# Binder mutations against a Penicillium BTB domain-containing protein

Target, a BTB domain-containing protein from Penicillium: MPTQISLLVYKGVPVDFSKYRHTALHALYSDGQYDWLHAVGAHPFFKFQKDSENPMSEEPIAWIPVCTAPDSVTKANIILAYTCTSVRNSNSDRDWNCQNWVGDALTELVKIGCLTKEERAVAIGKMVETILEAELEDDVMF

Starting minibinder: GLSIEELKKIIVKIIKIIVKIIRKIIKILKKKIKELLNSDDLSVNLLENAAQGRRQFIKRRARLMRIARLLDPNVKFSAADEADNAKDLKELQ

A model of the two together, with the target as the first chain:
Amino acid sequence: MPTQISLLVYKGVPVDFSKYRHTALHALYSDGQYDWLHAVGAHPFFKFQKDSENPMSEEPIAWIPVCTAPDSVTKANIILAYTCTSVRNSNSDRDWNCQNWVGDALTELVKIGCLTKEERAVAIGKMVETILEAELEDDVMF
Amino acid sequence: GLSIEELKKIIVKIIKIIVKIIRKIIKILKKKIKELLNSDDLSVNLLENAAQGRRQFIKRRARLMRIARLLDPNVKFSAADEADNAKDLKELQ
């Protein structure tokens, strides 16, 4: 069974605003093992984290299928791609968060042939639609 | 001075103009979203901003059309405005 990649979206905490909705990638590998892959924390202390079980207190509100990796793309290739995906903690990156990390990680997976750029665009589009179902912190002011 | 009914008619005319402007803005935002989704360097932040704007203008147009109908139950919007409003609201669901 080839590796299956999914994108998970979680309800925001402490308040369910769009920007607080947490996102992660889920990889179900051909050997039946699986990982949750995400940037955790807050600026400027984001770090990459890999978990072998759901790291959140609740189930995801969306489980978005992303791709089925070609047989030519190995588990080791996939692990290297997401462990090389940088987290961004500089002062100029104050708007970067876990949602951007997912986008960055999918870019790395495209580079190794795990999915196409079209599959990435579809997944990110669905992620953004899900995120924007939540309230926006300051949208009423405009 | 103007009567209440005359004021309602003026407000409905203004709403119809604004609805036409919003239709153009939504088309621009739809085009921008398509361009972002097709780009090699798709930015999550830029997509979120454009998608947020599209959703807000769709909701604003629907609210304005509802207000116009409350002020003038016989108001007529163009077939294009009615079709776009129904289609866009369905897509938000």

All structures and binding effects described here come from computation rather than measurement.

## L42->M/R55->P

Does the L42->M/R55->P variant bind more tightly than the baseline, which is the starting design? No, it is predicted to bind far less tightly, and the baseline stays.

The binder's loop residue L42 rests against target A121 and I124 and makes a backbone hydrogen bond to R120. Binder R55, in helix 2, lies against target L132. The variant has no reliable modelled placement. Proline may disrupt the helix, but its effect cannot be separated from methionine's.

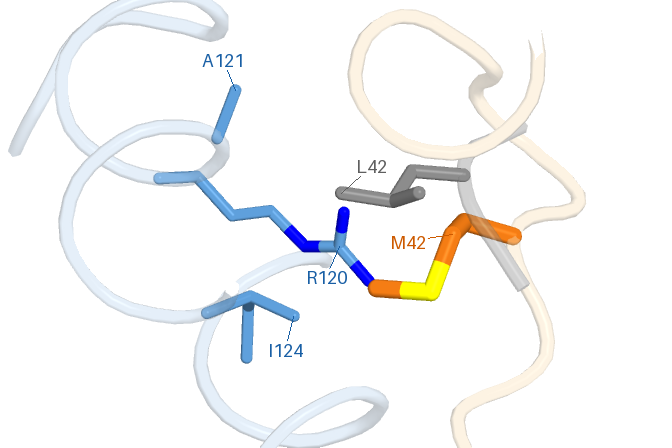
L42->M near target R120, A121 and I124, with the old side chain gray, the new one orange and target residues blue. Each close-up shows one of several predicted models, with close polar atoms joined by dashes; the description keeps to bonds found in a majority of the models.

## L42->Y/V44->Q

Is L42->Y/V44->Q an upgrade over the baseline? No, it is a large predicted downgrade and is dropped.

Binder V44, in helix 2, touches target I124 and M127, forming a hydrophobic patch with binder L42. Polar glutamine and bulky tyrosine could each fit this patch poorly, though no dependable complex emerges to show how.

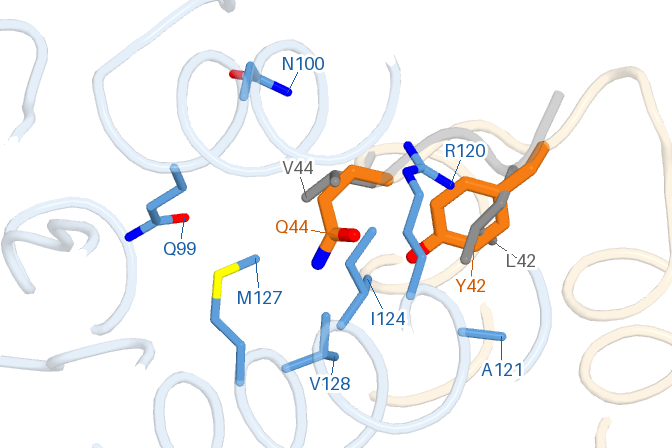
L42->Y/V44->Q overlaid on the baseline pose, near target R120, A121, I124 and M127.

## L37->G/E48->L/R55->F

Is L37->G/E48->L/R55->F worth making? Probably not; binding is predicted to fall sharply, so the baseline holds.

Binder L37, in helix 1, meets target A121, while E48 and R55 in helix 2 meet target V128 and L132, respectively. The new contacts are uncertain. Glycine removes a hydrophobic side chain and tends to loosen helices, but this step cannot assign blame to any one mutation.

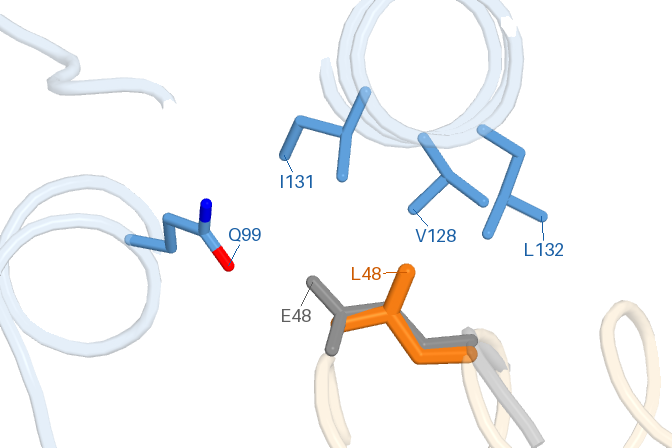
E48->L beside target Q99, V128, I131 and L132.

## R55->W

Is R55->W likely to hurt the interaction? Yes, it is predicted to weaken binding and is not kept.

Binder R55 can lay its flexible chain against target L132 while leaving its charged tip in water. A rigid tryptophan ring may be unable to copy that arrangement, although the variant's position is too uncertain to confirm this.

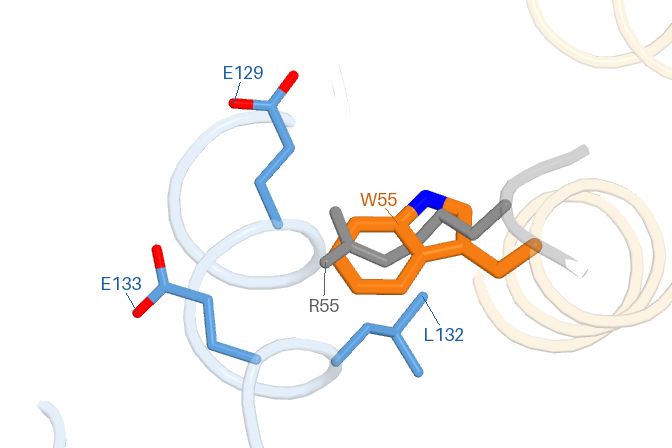
R55->W with target E129, L132 and E133.

## D40->Y/L42->W/Q52->N

Does the D40->Y/L42->W/Q52->N variant gain or lose affinity? It loses a great deal of predicted affinity and is set aside.

Tyrosine removes the charge that lets the binder's loop residue D40 form a salt bridge with target K117. Tryptophan adds bulk where binder L42 meets target A121 and I124, and asparagine shortens binder Q52, which reaches from helix 2 to target L132. Any of these could matter, and no clear binding arrangement is predicted.

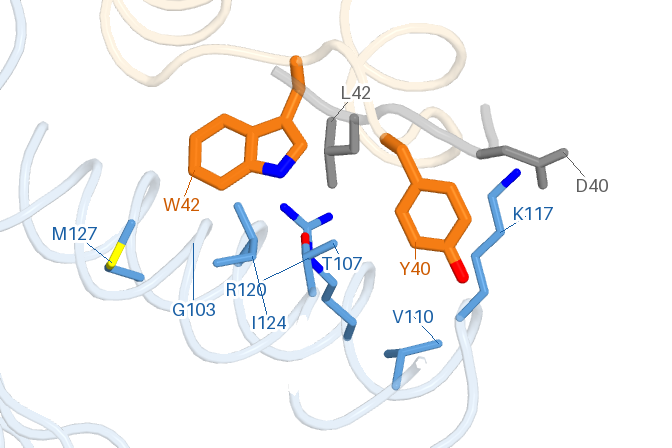
D40->Y and L42->W near target K117, R120, I124 and M127.

## V44->M/E48->D

Can the V44->M/E48->D variant out-bind the baseline? No, it is predicted to fall far short and is discarded.

Methionine may crowd the spot where binder V44 meets target I124 and M127. Aspartate keeps the charge of binder E48 but has less reach toward target V128. Both explanations are tentative, since the variant cannot be placed reliably.

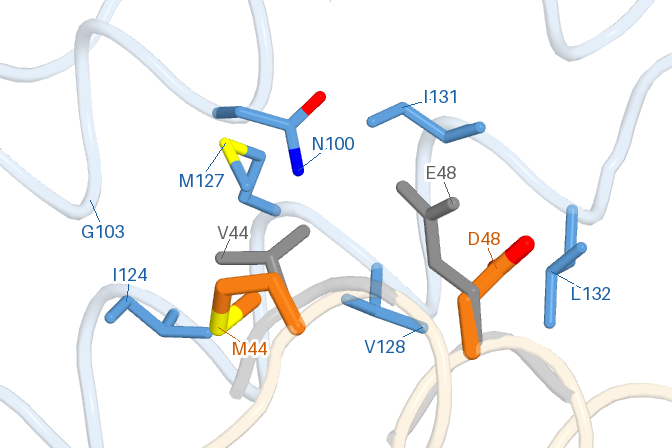
V44->M/E48->D superimposed on the baseline pose, near target I124, M127 and V128.

## L37->N

Does the L37->N variant bind more tightly than the baseline? No, its computed binding is far weaker, so leucine stays.

Binder L37 offers a nonpolar surface to target A121, and with asparagine there is no convincing docked structure. Because this mutation stands alone, it suggests that leucine's hydrophobic shape, its support for helix 1, or both are important.

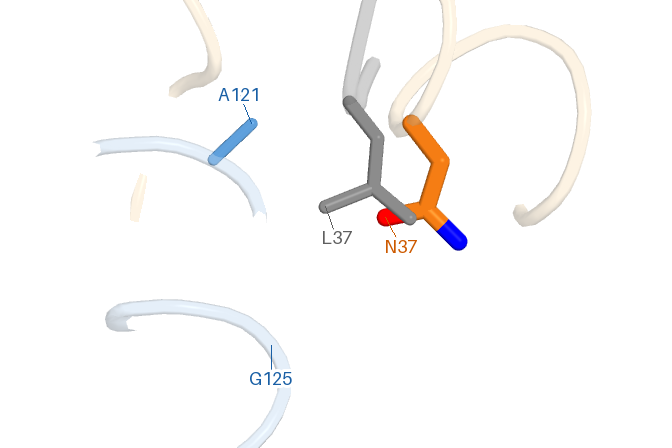
L37->N next to target A121 and G125.

## N38->Y

Is N38->Y an upgrade for binding? No, it is predicted to be a sideways move, and the baseline is unchanged.

Binder N38, in helix 1, has no lasting contact with the target. Tyrosine lies against target K117, E118 and A121 and hydrogen-bonds to E118. Binder L37 gains target I124, and binder V44 trades target M127 for Q99 and N100, while binder L47 loses target I124. The gains and losses may cancel.

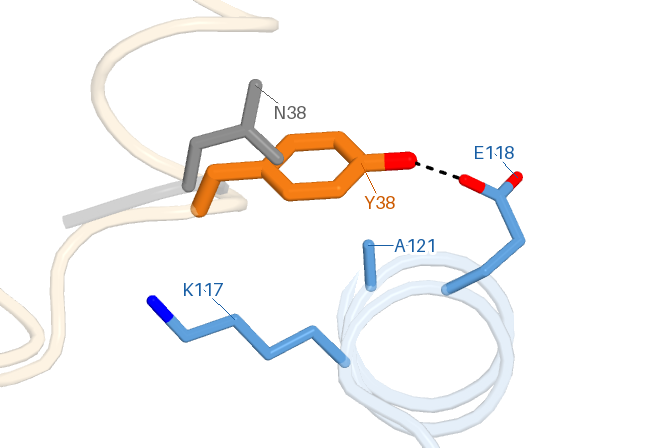
N38->Y with target K117, E118 and A121, the old binder overlaid on the new pose.

## N45->S

Is N45->S worth a try? Probably, yes. A large gain in binding is predicted, and this variant becomes the baseline.

At binder position 45, in helix 2, both asparagine and serine hydrogen-bond to target N100. Farther along, binder R55 gains a hydrogen bond to the backbone of target L132, and binder Q56 meets target L136, while binder L37 leaves target A121. The shorter side chain may let the helix settle differently, but the local contact does not explain so large a gain.

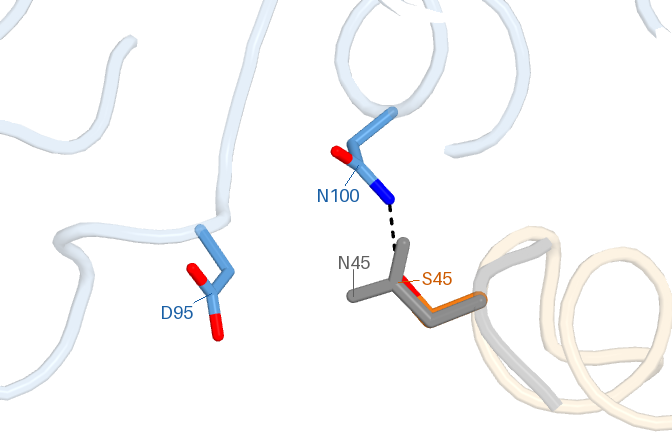
N45->S beside target D95 and N100.

## L36->I/N38->Y/Q52->R

Would L36->I/N38->Y/Q52->R harm the interaction? No, it is expected to help, and all three mutations join S45 in the baseline.

Binder R52 keeps glutamine's contact with target L132, gives up L136, and reaches E135 with a salt bridge. Binder Y38 rests on target E118 and A121, whereas position 36 makes no consistent contact before or after.

The binder also shifts: its L37 meets target A121 and I124, and its S39 replaces L42 in backbone hydrogen bonding to target R120. Binder L42 and V44 lose target A121 and I124, respectively. The charge pair and aromatic packing are plausible contributors, but neither is isolated here.

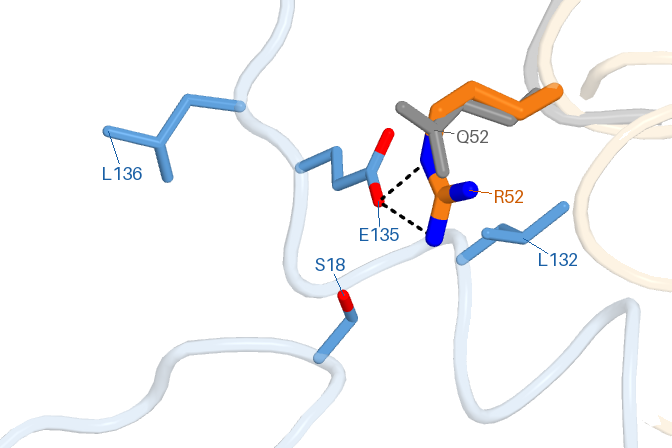
Q52->R among target S18, L132, E135 and L136.

## Y38->K

Does Y38->K raise or lower affinity? It lowers predicted affinity, so tyrosine remains.

Binder Y38 covers target E118 and A121, but lysine finds no stable partner, despite the negative charge on E118. Binder L37 also loses target I124, and backbone bonding to target R120 passes from binder S39 and D40 to L42. The ring seems to supply packing that a flexible, charged chain does not.

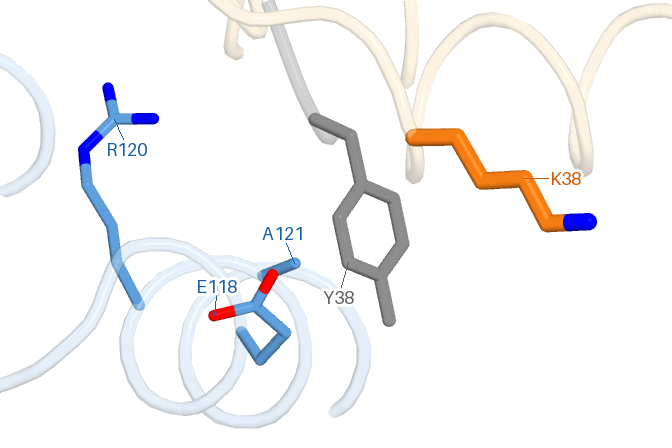
Y38->K near target E118, R120 and A121.

## L37->F

Can the L37->F variant beat the baseline? No, its modelled binding falls far short, and it is dropped.

Binder L37 touches target A121 and I124, while phenylalanine retains only A121. Neighbouring binder Y38 loses target E118 and A121, although binder L42 and V44 regain earlier contacts. Hydrophobicity alone appears insufficient, as the larger ring may push this end of helix 1 out of place.

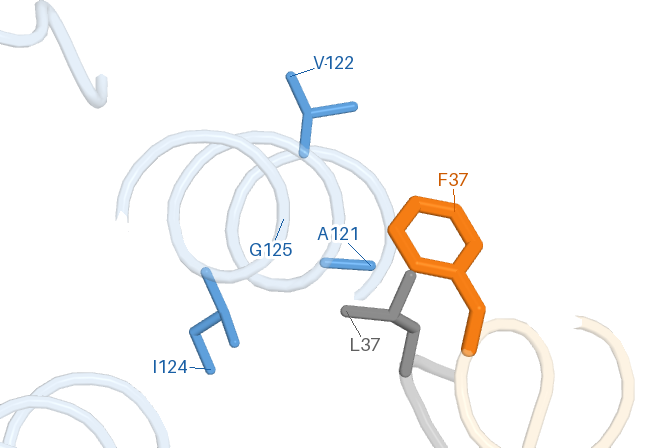
L37->F with target A121, V122, I124 and G125.

## L37->K/L42->K/R52->I

Does the L37->K/L42->K/R52->I variant hold the target more tightly than the baseline? No, much looser binding is predicted, and the baseline stands.

The lysines put charge where binder L37 and L42 cover target I124, close to the target's positive R120. Isoleucine cannot keep the salt bridge from binder R52 to target E135. No trustworthy complex is available to distinguish these possible costs.

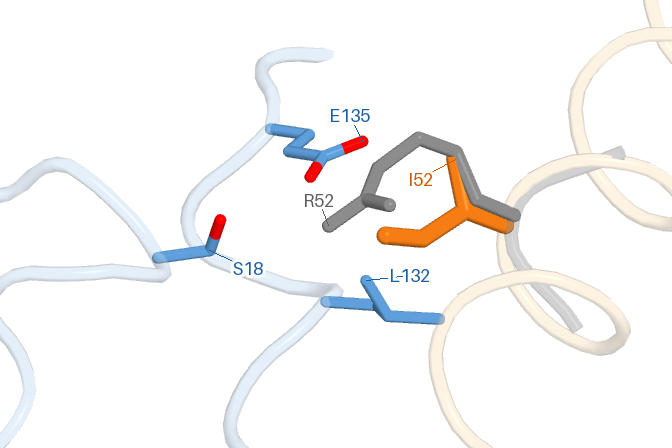
R52->I overlaid on the baseline pose, with target S18, L132 and E135.

## L37->P/L47->Q/Q93->N

Is L37->P/L47->Q/Q93->N an upgrade? No, it is a steep downgrade in predicted binding and is not carried forward.

The binder adopts a different pose. Its position 37 loses target A121 and I124, and its position 47, in helix 2, loses target V128. Its terminal residue 93 makes no persistent contact in either form. A helix-breaking proline and the loss of nonpolar leucines are likely causes, though their shares are unknown.

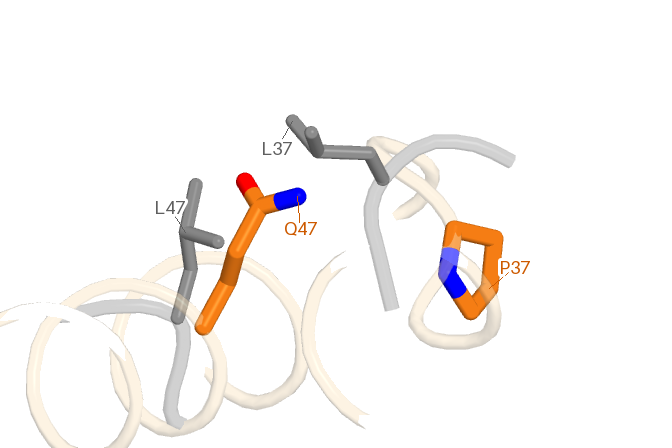
L37->P and L47->Q, with the old binder overlaid on the new pose and no target residue near enough to draw.

## Y38->W

Is Y38->W worthwhile? Probably not; binding is predicted to fall, and the baseline keeps tyrosine.

Tryptophan touches target E118 and A121 just as binder Y38 does, but binder L37 loses target I124. The bigger ring may preserve its own contacts at the expense of its neighbour's fit.

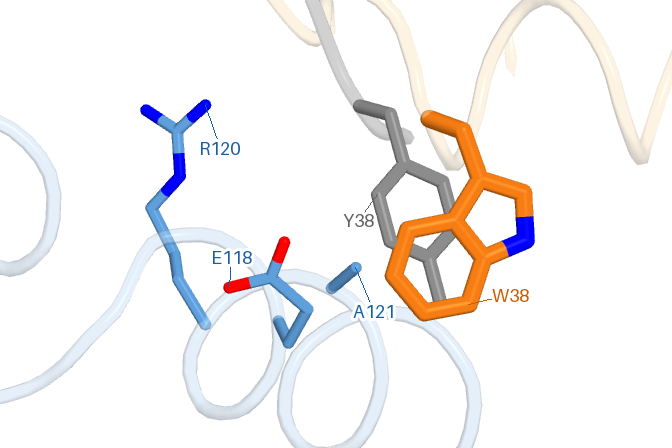
Y38->W beside target E118, R120 and A121.

## D40->H/R52->N

Is D40->H/R52->N likely to damage the interaction? Yes, severely according to the prediction, so neither mutation is kept.

Binder D40 pairs with target K117 and makes a backbone hydrogen bond to R120, while binder R52 pairs with target E135 and touches L132. The variant's placement is unresolved. Removing the complementary charges could explain the loss, but neither mutation is tested alone.

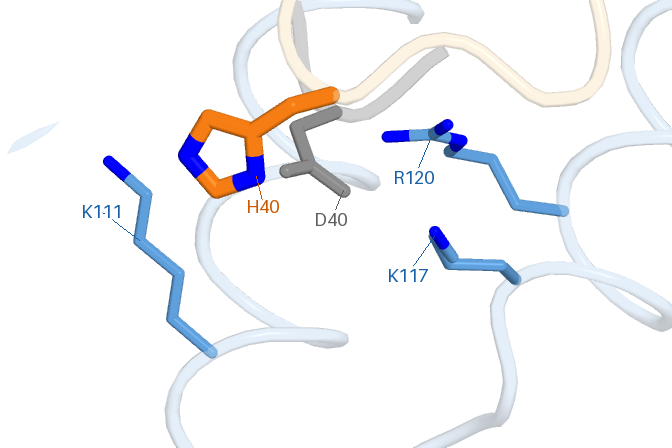
D40->H superimposed on the baseline pose, near target K111, K117 and R120.

## S45->N/E48->L

Does the S45->N/E48->L variant gain or lose affinity? It gains predicted affinity and becomes the baseline.

Binder E48 touches only target V128, whereas leucine spans V128, I131 and L132. Binder position 45 returns to asparagine and still hydrogen-bonds to target N100, and binder Y38 adds a backbone hydrogen bond to target K117. Replacing a charge with leucine on this hydrophobic surface is a plausible source of the gain, especially as serine is favored in the earlier N45->S step, but the two mutations are not separated here.

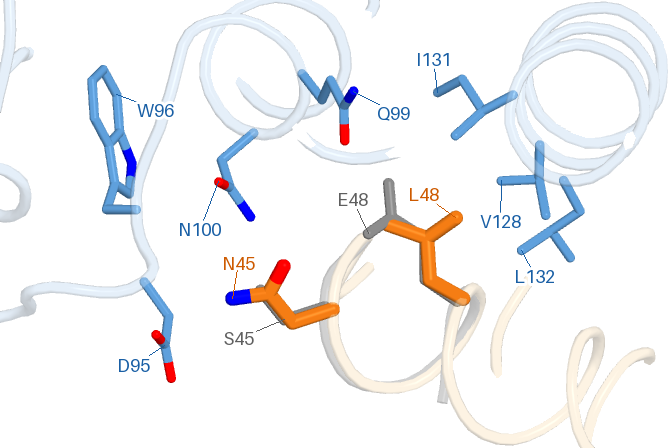
S45->N/E48->L with target N100, V128, I131 and L132.

## What the target wants from a binder

The best design overall carries L36->I/N38->Y/E48->L/Q52->R. It is predicted to bind far better than the start, with a confidently modelled interface.

Its sequence: GLSIEELKKIIVKIIKIIVKIIRKIIKILKKKIKEILYSDDLSVNLLLNAARGRRQFIKRRARLMRIARLLDPNVKFSAADEADNAKDLKELQ

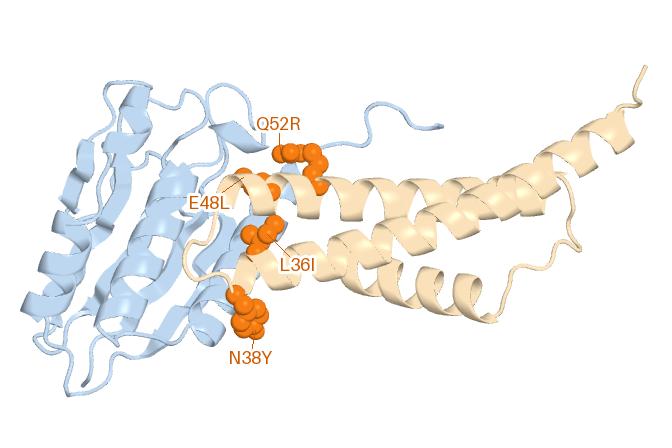
The whole final complex, with the target pale blue, the binder pale orange and side chains that differ from the start as orange spheres.

The predictions favor moderately sized nonpolar side chains along the target helix that runs through A121 to L132. Binder L37 covers target A121 and I124, binder L42 and V44 meet target I124 and M127, respectively, and binder L47 and L48 together cover target V128, I131 and L132. Leucine at 37 has the most direct support, since asparagine and phenylalanine each fare far worse. At binder position 38, tyrosine outperforms lysine and tryptophan, although adding it alone to the start changes little.

Around this strip, the predictions favor complementary charges: binder D40 with target K117, binder R52 with target E135, and binder R55 with target E129. Serine or asparagine at binder position 45 can hydrogen-bond to target N100, with serine ahead in the only direct comparison. Binder K59, R60 and R63 also touch the target's tail between E137 and F142, but their preferences are untested.

The predictions argue against a polar or aromatic replacement for binder L37 and against tryptophan at 38 or 55. With less certainty, because the mutations come in groups, they also disfavor proline or glycine in the contacting helices, bulky or charged residues at 42, glutamine at 44 or 47, and removing the charges at 40 and 52.